The target is a GNAT family N-acetyltransferase from Paracholeplasma. The site spans a helix, several strands and neighboring loops, and a 70-residue minibinder lies against it with two helices and their connecting loop.

Target sequence: MERIVTKRLVLRALKPSDAAAMFDYAKTDEVGPQAGWTPHKSVEESANILNYMIRTNEVWGITTRDNDTLIGTIGLHKDEDEKSTFRSLGYVLHPAYHGQGLMTEAVKALIVYAFEQTNIDIIGCGHFTDNIASQRVIEKCGFIYQKNIEKDFNLFGFKVRKTCAEYEITIDMYKENKLLWQQH

Starting binder: SIEELEKKLKNYEEDLEVYKLFQQAMKNYFEETGKIPYELLVLAEKTQREYKRTQERYPETMEEYKEALK

In silico complex, binder last:
């Protein structure tokens, strides 16, 4: 994994010792919608999630520049076609770090990396249609709305159906206005 | 080679366990909360496809391995 440094953040390879910090932010105890991020009773469940993320080699850990404690994750996920130049962006940030432009900063840095240092030529991103906070980050990062799509997820025999708003940035869009993503 | 086939089979077995544990963690999360973060749901969909593909490849590779031992 390439190490990426921003004004306030470091995007780095995930490591097994990150499970404790992932457990902490995954169990966030905010009353309301965020209170249900993960009901893990132990760090072992966070370690199982982390182990899969590490094995993909598609996910960076997010830290501040002065503290190596994990505060979130950000990834560029391959589709089924190994030769595809498309990637799906996904991310999560500890709620204590919301509202400071940190996720926008991380996403823009990863977009710069993807278009400048890899063969990626389209980045997709989405959010659940009822998630306004995710919509704001996506729009601030310069993603262009494409469509709503219903997705069926099968979680080992347990089916989940969600409506997602889908967005894209192409390498051509990036080249036309690089400053939108660079150093802001 | 026999060594290559043994390594593939070991890797498939490890992959299946990783996918199973991830999916179990996500299932537990959803059963407790009724919610799944978007990023984790994307990964859950991805692991379902990976699990199925690995399950399909394992017996084919095992037959190749058994034939190579003859």
């Amino acid at each position: 994994m390439e190490r990426i440094v921003t004004k306030r953040l470091v995007l780095r390879a995930l490591k097994p010792s990150d499970a404790a910090a992932m457990f902490d932010y995954a169990k966030t105890d905010e009353v309301g919608p965020q209170a249900g991020w993960t009901p893990h009773k132990s760090v072992e469940e966070s370690a199982n999630i982390l182990n899969y993320m590490i094995r993909t080699n598609e996910v960076w850990g997010i830290t501040t520049r002065d503290n190596d404690t994990l505060i979130g994750t950000i990834g560029l996920h391959k589709d089924e076609d190994e030769k595809s130049t498309f990637r799906s962006l996904g991310y999560v940030l500890h709620p204590a770090y919301h509202g400071q432009g940190l996720m926008t900063e991380a996403v823009k840095a990863l977009i710069v990396y993807a278009f400048e240092q890899t063969n990626i030529d389209i980045i997709g991103c989405g959010h659940f249609t009822d998630n306004i906070a995710s919509q704001r980050v996506i729009e601030k990062c310069g993603f262009i709305y494409q469509k709503n799509i219903e997705k069926d997820f099968n979680l080992f025999g347990f089916k989940v159906r969600k409506t997602c708003a889908e967005y894209e940035i192409t390498i051509d869009m990036y080249k036309e206005n690089k400053l939108l993503w660079q150093q802001h | 080679s026999i060594e290559e086939l043994e390594k593939k089979l070991k890797n498939y077995e490890e992959d299946l366990e990783v996918y199973k544990l991830f999916q179990q963690a996500m299932k537990n999360y959803f059963e407790e909360t009724g919610k799944i973060p978007y990023e984790l749901l994307v990964l859950a969909e991805k692991t379902q496809r990976e699990y199925k593909r690995t399950q399909e490849r394992y017996p084919e590779t095992m037959e190749e391995y058994k034939e190579a031992l003859k």

All structures and binding effects described here are computed predictions, and none has been measured. Each round edits the template, meaning the best binder so far, and is judged against it.

Round 1. What does V18Y, in the binder's first helix, do?

Prediction: V18Y is disfavored by the calculation. Valine rests against the target's Tyr52 and Arg55, whereas tyrosine meets Asn51 and Arg55. The larger ring may not fit beside Tyr52. The starting binder remains the template.

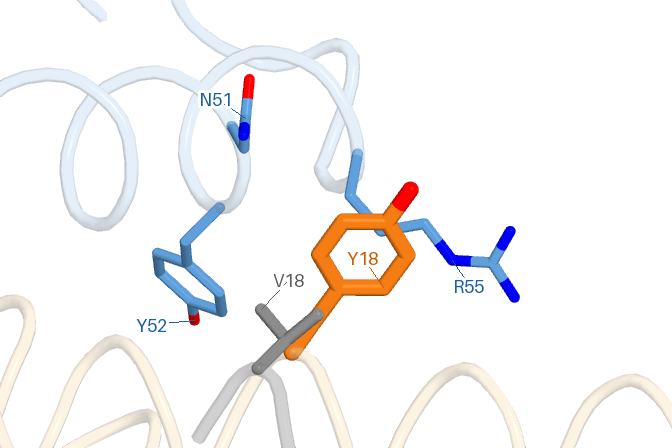
V18Y beside target Asn51, Tyr52 and Arg55, with the old side chain gray, the new one orange and target residues blue. In every panel, a dashed line is a polar contact in that particular model; some don't hold up in repeat predictions, and the text doesn't count them.

Round 2. How does I36L, in the connecting loop, fare?

Prediction: The effect is positive, and I36L enters the template. Isoleucine sits against target Leu155, while leucine only grazes Phe128, Leu155 and Phe156, which hardly explains the gain. The benefit may be indirect: binder Met26 now reaches target Ile49, and binder Glu32 forms a salt bridge with target Lys41.

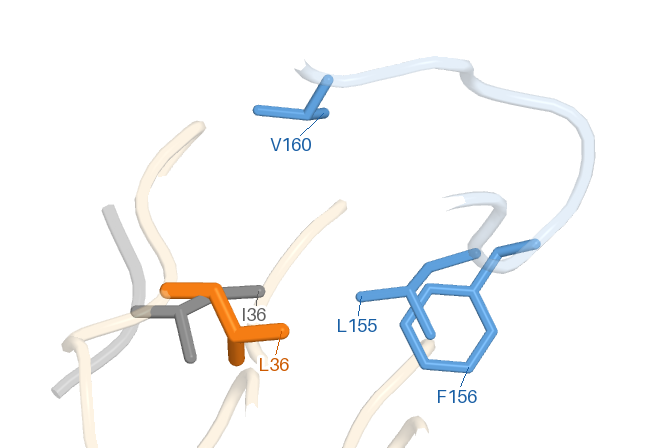
I36L with target Leu155, Phe156 and Val160.

Round 3. What follows from M26W+L36W, in the first helix and loop?

Prediction: The pair is strongly disfavored and is dropped. Binder Trp26 leaves target Ile49, keeps Phe156, touches Trp37 and hydrogen-bonds to the Gly36 backbone. Binder Trp36 moves to target Phe158 and Val160. The binder's Val18 and Leu21 lose their hold on the target helix, suggesting that the added bulk displaces the first helix, though neither edit can be blamed alone.

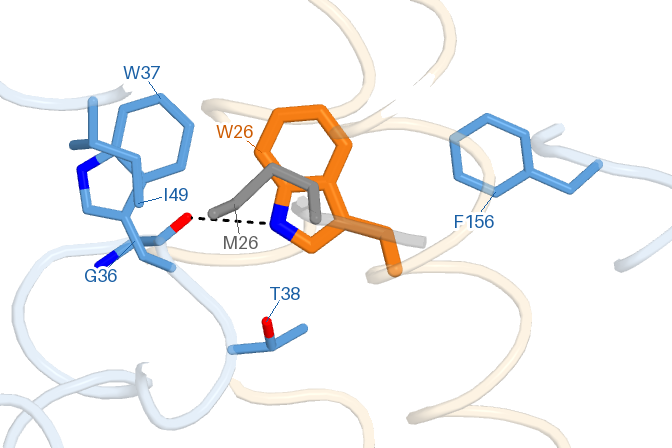
M26W among target Gly36, Trp37, Ile49 and Phe156.

Round 4. How does the first helix respond to D15Y?

Prediction: The effect is large and negative, so aspartate stays. Its salt bridge to target Arg55 gives way to a ring lying against Tyr52 and Arg55, and binder Met26 loses target Ile49. Aromatic contact apparently cannot replace the charge pair.

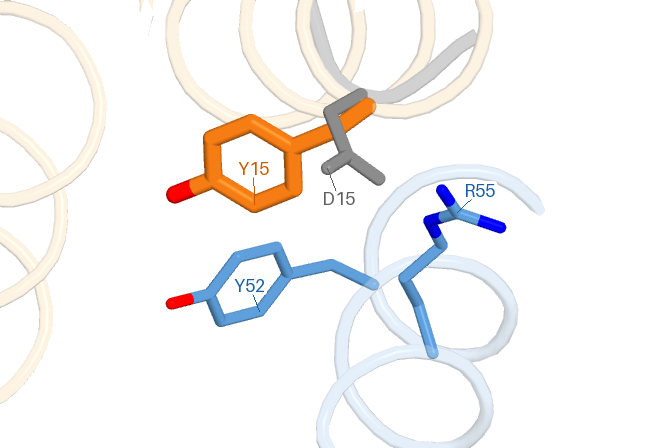
D15Y next to target Tyr52 and Arg55.

Round 5. What does M26F do on its own?

Prediction: The calculation disfavors it, and methionine is retained. Methionine touches target Ile49 and Phe156, while phenylalanine touches Leu155 and Phe156. Like tryptophan, it gives up Ile49, so a slim, flexible chain may suit this space better than a ring.

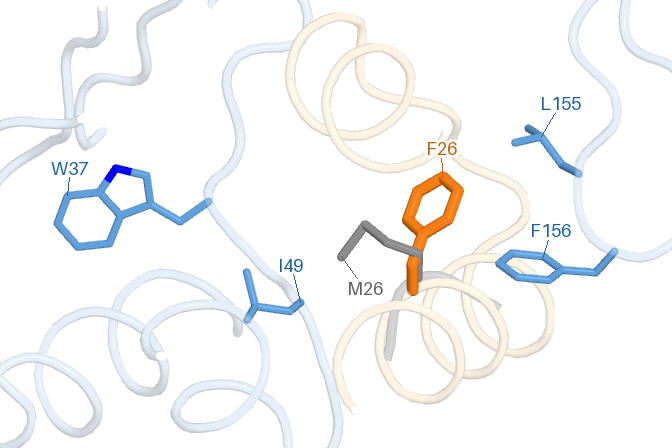
M26F with target Trp37, Ile49, Leu155 and Phe156.

Round 6. What happens with E45I+K46I in the second helix?

Prediction: The effect is negative, leaving the template unchanged. Binder position 45 touches target Phe153 either way. Position 46 trades a salt bridge with target Glu58 for contact with His77, and binder Glu50 loses its hydrogen bond to target Tyr52. These polar losses are a plausible cause, but the edits are not separated.

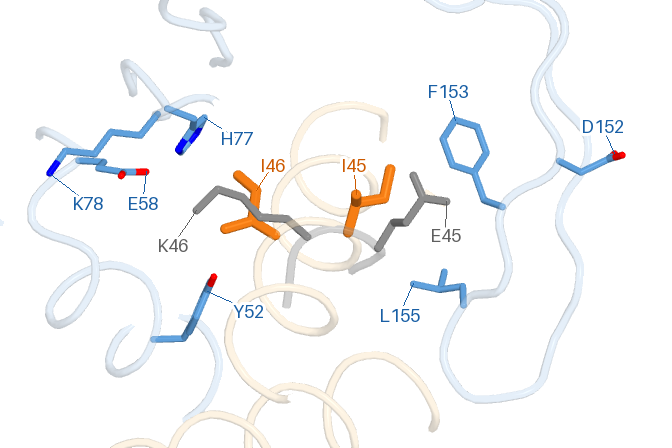
E45I+K46I near target Glu58, His77 and Phe153.

Round 7. How does Y38F+E45Q, in the same helix, compare?

Prediction: The pair is about neutral and is not adopted. Either ring at binder position 38 lies against target Gly126, His127, Phe128 and Cys164, and glutamine meets target Phe153 as glutamate does. Neither the hydroxyl nor the charge appears essential.

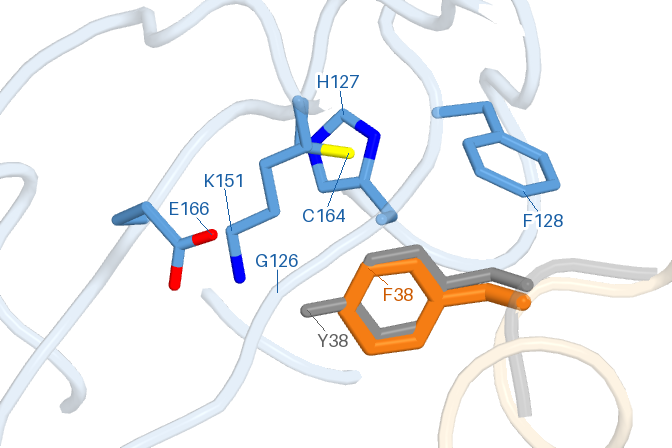
Y38F beside target Gly126, His127, Phe128 and Cys164.

Round 8. What comes of Q48W+E50Y, farther along the second helix?

Prediction: The calculation strongly disfavors the pair, which is set aside. Binder position 48 moves from target Leu155 to Asn154 and Phe156. At position 50, a hydrogen bond to target Tyr52 becomes a glancing touch. The lost bond, the added bulk or both could be responsible.

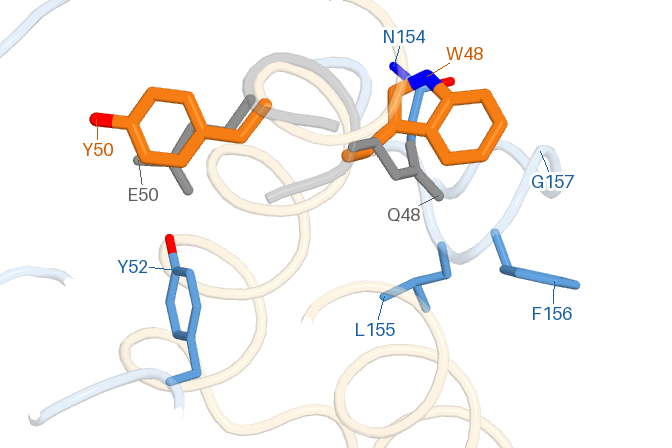
Q48W+E50Y with target Tyr52, Asn154, Leu155 and Phe156.

Round 9. What about D15Y+L40W, one edit in each helix?

Prediction: The effect is strongly negative, and the template stands. Binder Tyr15 again forfeits the salt bridge to target Arg55. Position 40 switches from target Trp37 to Ile49, and the whole binder shifts. Since D15Y alone is strongly disfavored, the contribution of L40W is unknown.

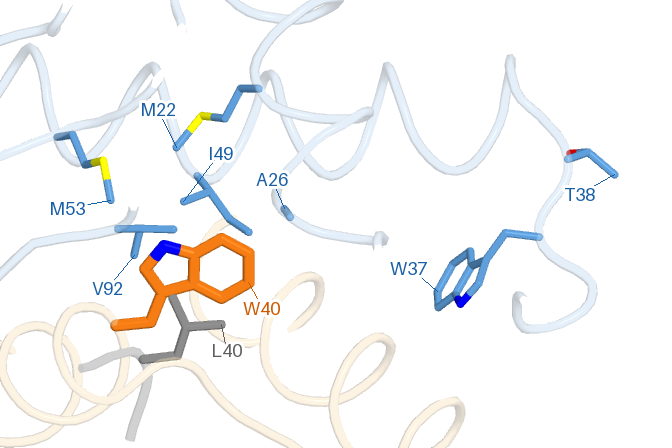
L40W among target Trp37, Ile49, Met53 and Val92.

Round 10. What is the effect of T47S in the second helix?

Prediction: T47S is favored and carried forward. Both side chains touch target Tyr52, but with serine the binder's Leu43 and Glu50 also settle against that ring. Removing a methyl group may let these neighbors approach.

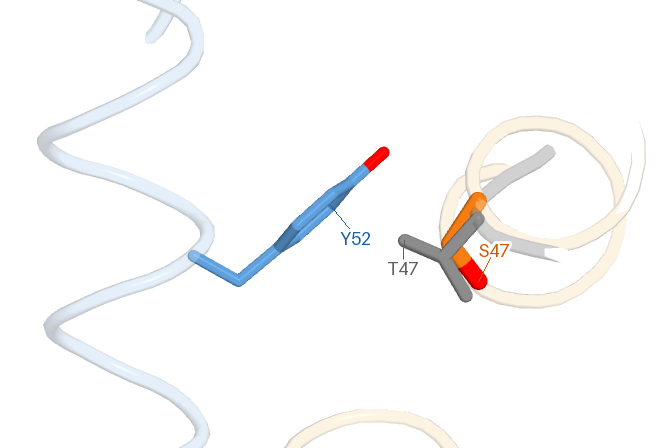
T47S next to target Tyr52.

Round 11. How does E32L, in the first helix, fare?

Prediction: There is essentially no change, and glutamate stays. Leucine loses the salt bridge to target Lys41 and finds no lasting contact, suggesting that this charge pair contributes little.

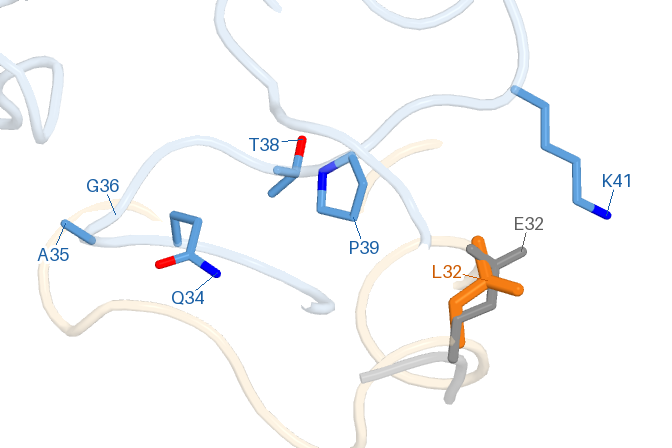
E32L near target Thr38, Pro39 and Lys41.

Round 12. What does A44Y+R49Y do in the second helix?

Prediction: The effect is positive, and both edits join the template. Where alanine touches target Phe153, binder Tyr44 lies against Leu155 and Phe156. Binder Tyr49 replaces arginine's salt bridge to target Glu80 with hydrogen bonds to the backbone of Lys78 and Glu80, and rests against Asp79 and Glu80. Covering a hydrophobic patch and bonding to a polar loop could both help, so neither edit takes sole credit.

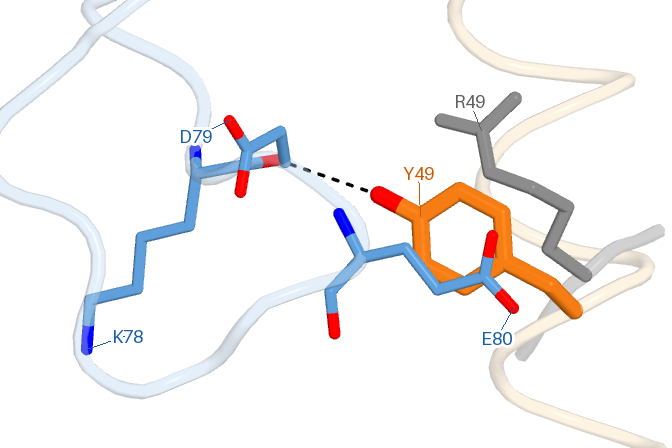
R49Y beside target Lys78, Asp79 and Glu80.

Round 13. How does M26F+Y38F compare with this template?

Prediction: The pair is disfavored and is not kept. Binder position 26 exchanges target Ile49 for Phe156, while position 38 keeps its partners. Rounds 5 and 7 make M26F the likelier cause.

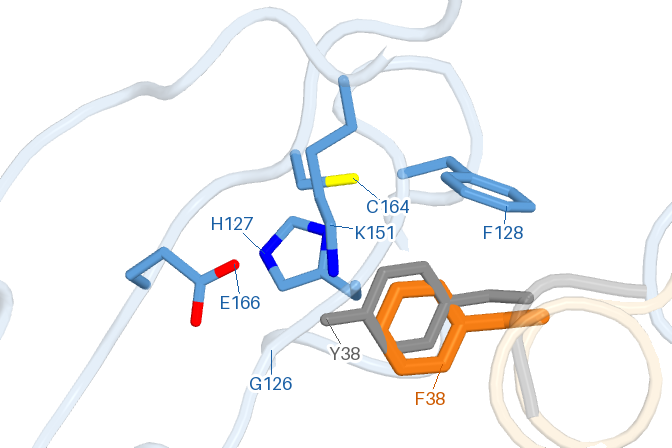
Y38F with target Gly126, His127, Phe128 and Cys164.

Round 14. What happens with E50Q in the second helix?

Prediction: The result is about neutral, so the template keeps glutamate. Glutamine preserves both the contact and the hydrogen bond with target Tyr52, suggesting that these matter more than charge.

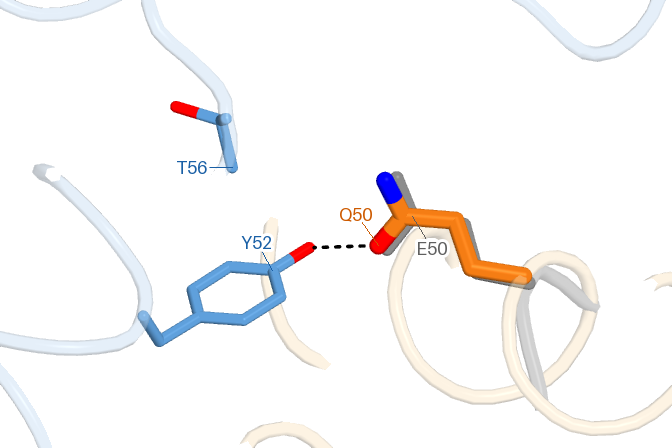
E50Q near target Tyr52 and Thr56.

Round 15. What does Y38F do alone?

Prediction: The calculation finds little difference, and tyrosine stays. Phenylalanine covers the same target residues, Gly126, His127, Phe128 and Cys164, so the ring seems sufficient. This also points to M26F as the liability in round 13.

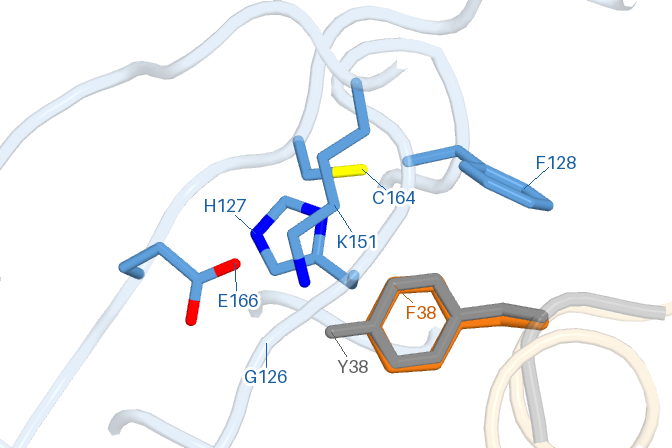
Y38F among target Gly126, His127, Phe128 and Cys164.

The best design is the template from round 12, I36L+A44Y+T47S+R49Y. The calculation strongly favors it over the starting binder and models its interface with confidence.

Final binder: SIEELEKKLKNYEEDLEVYKLFQQAMKNYFEETGKLPYELLVLYEKSQYEYKRTQERYPETMEEYKEALK

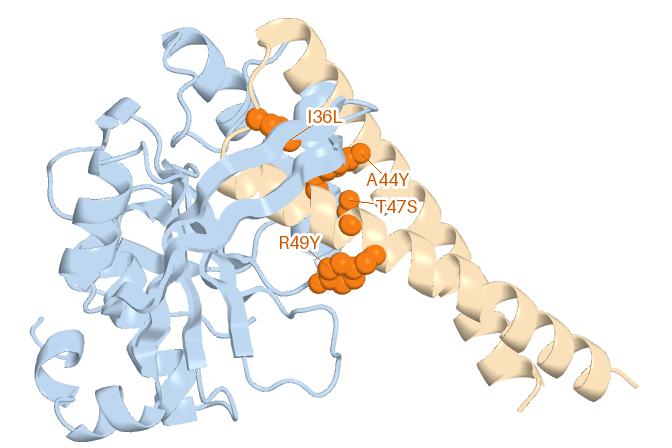
The final complex, with the target pale blue, the binder pale orange and the side chains that differ from the start as orange spheres.

Along the target's helix, the predictions favor a binder with aspartate at 15 to pair with target Arg55, compact valine at 18 against target Tyr52, and flexible methionine at 26 reaching target Ile49. Tyr52 also appears best served by a small serine at binder position 47 and a hydrogen-bonding glutamate or glutamine at 50.

Toward the strands and loops, they favor leucine at binder position 36 and accept either tyrosine or phenylalanine at 38. On the evidence of paired edits, they also favor lysine at 46 facing target Glu58, and tyrosines at 44 and 49 facing the target's Leu155 and Glu80 loops. The charges at binder positions 32, 45 and 50 each appear dispensable. The predictions argue against aromatic replacements at 15, 18 and 26, and against the combinations M26W+L36W, E45I+K46I and Q48W+E50Y.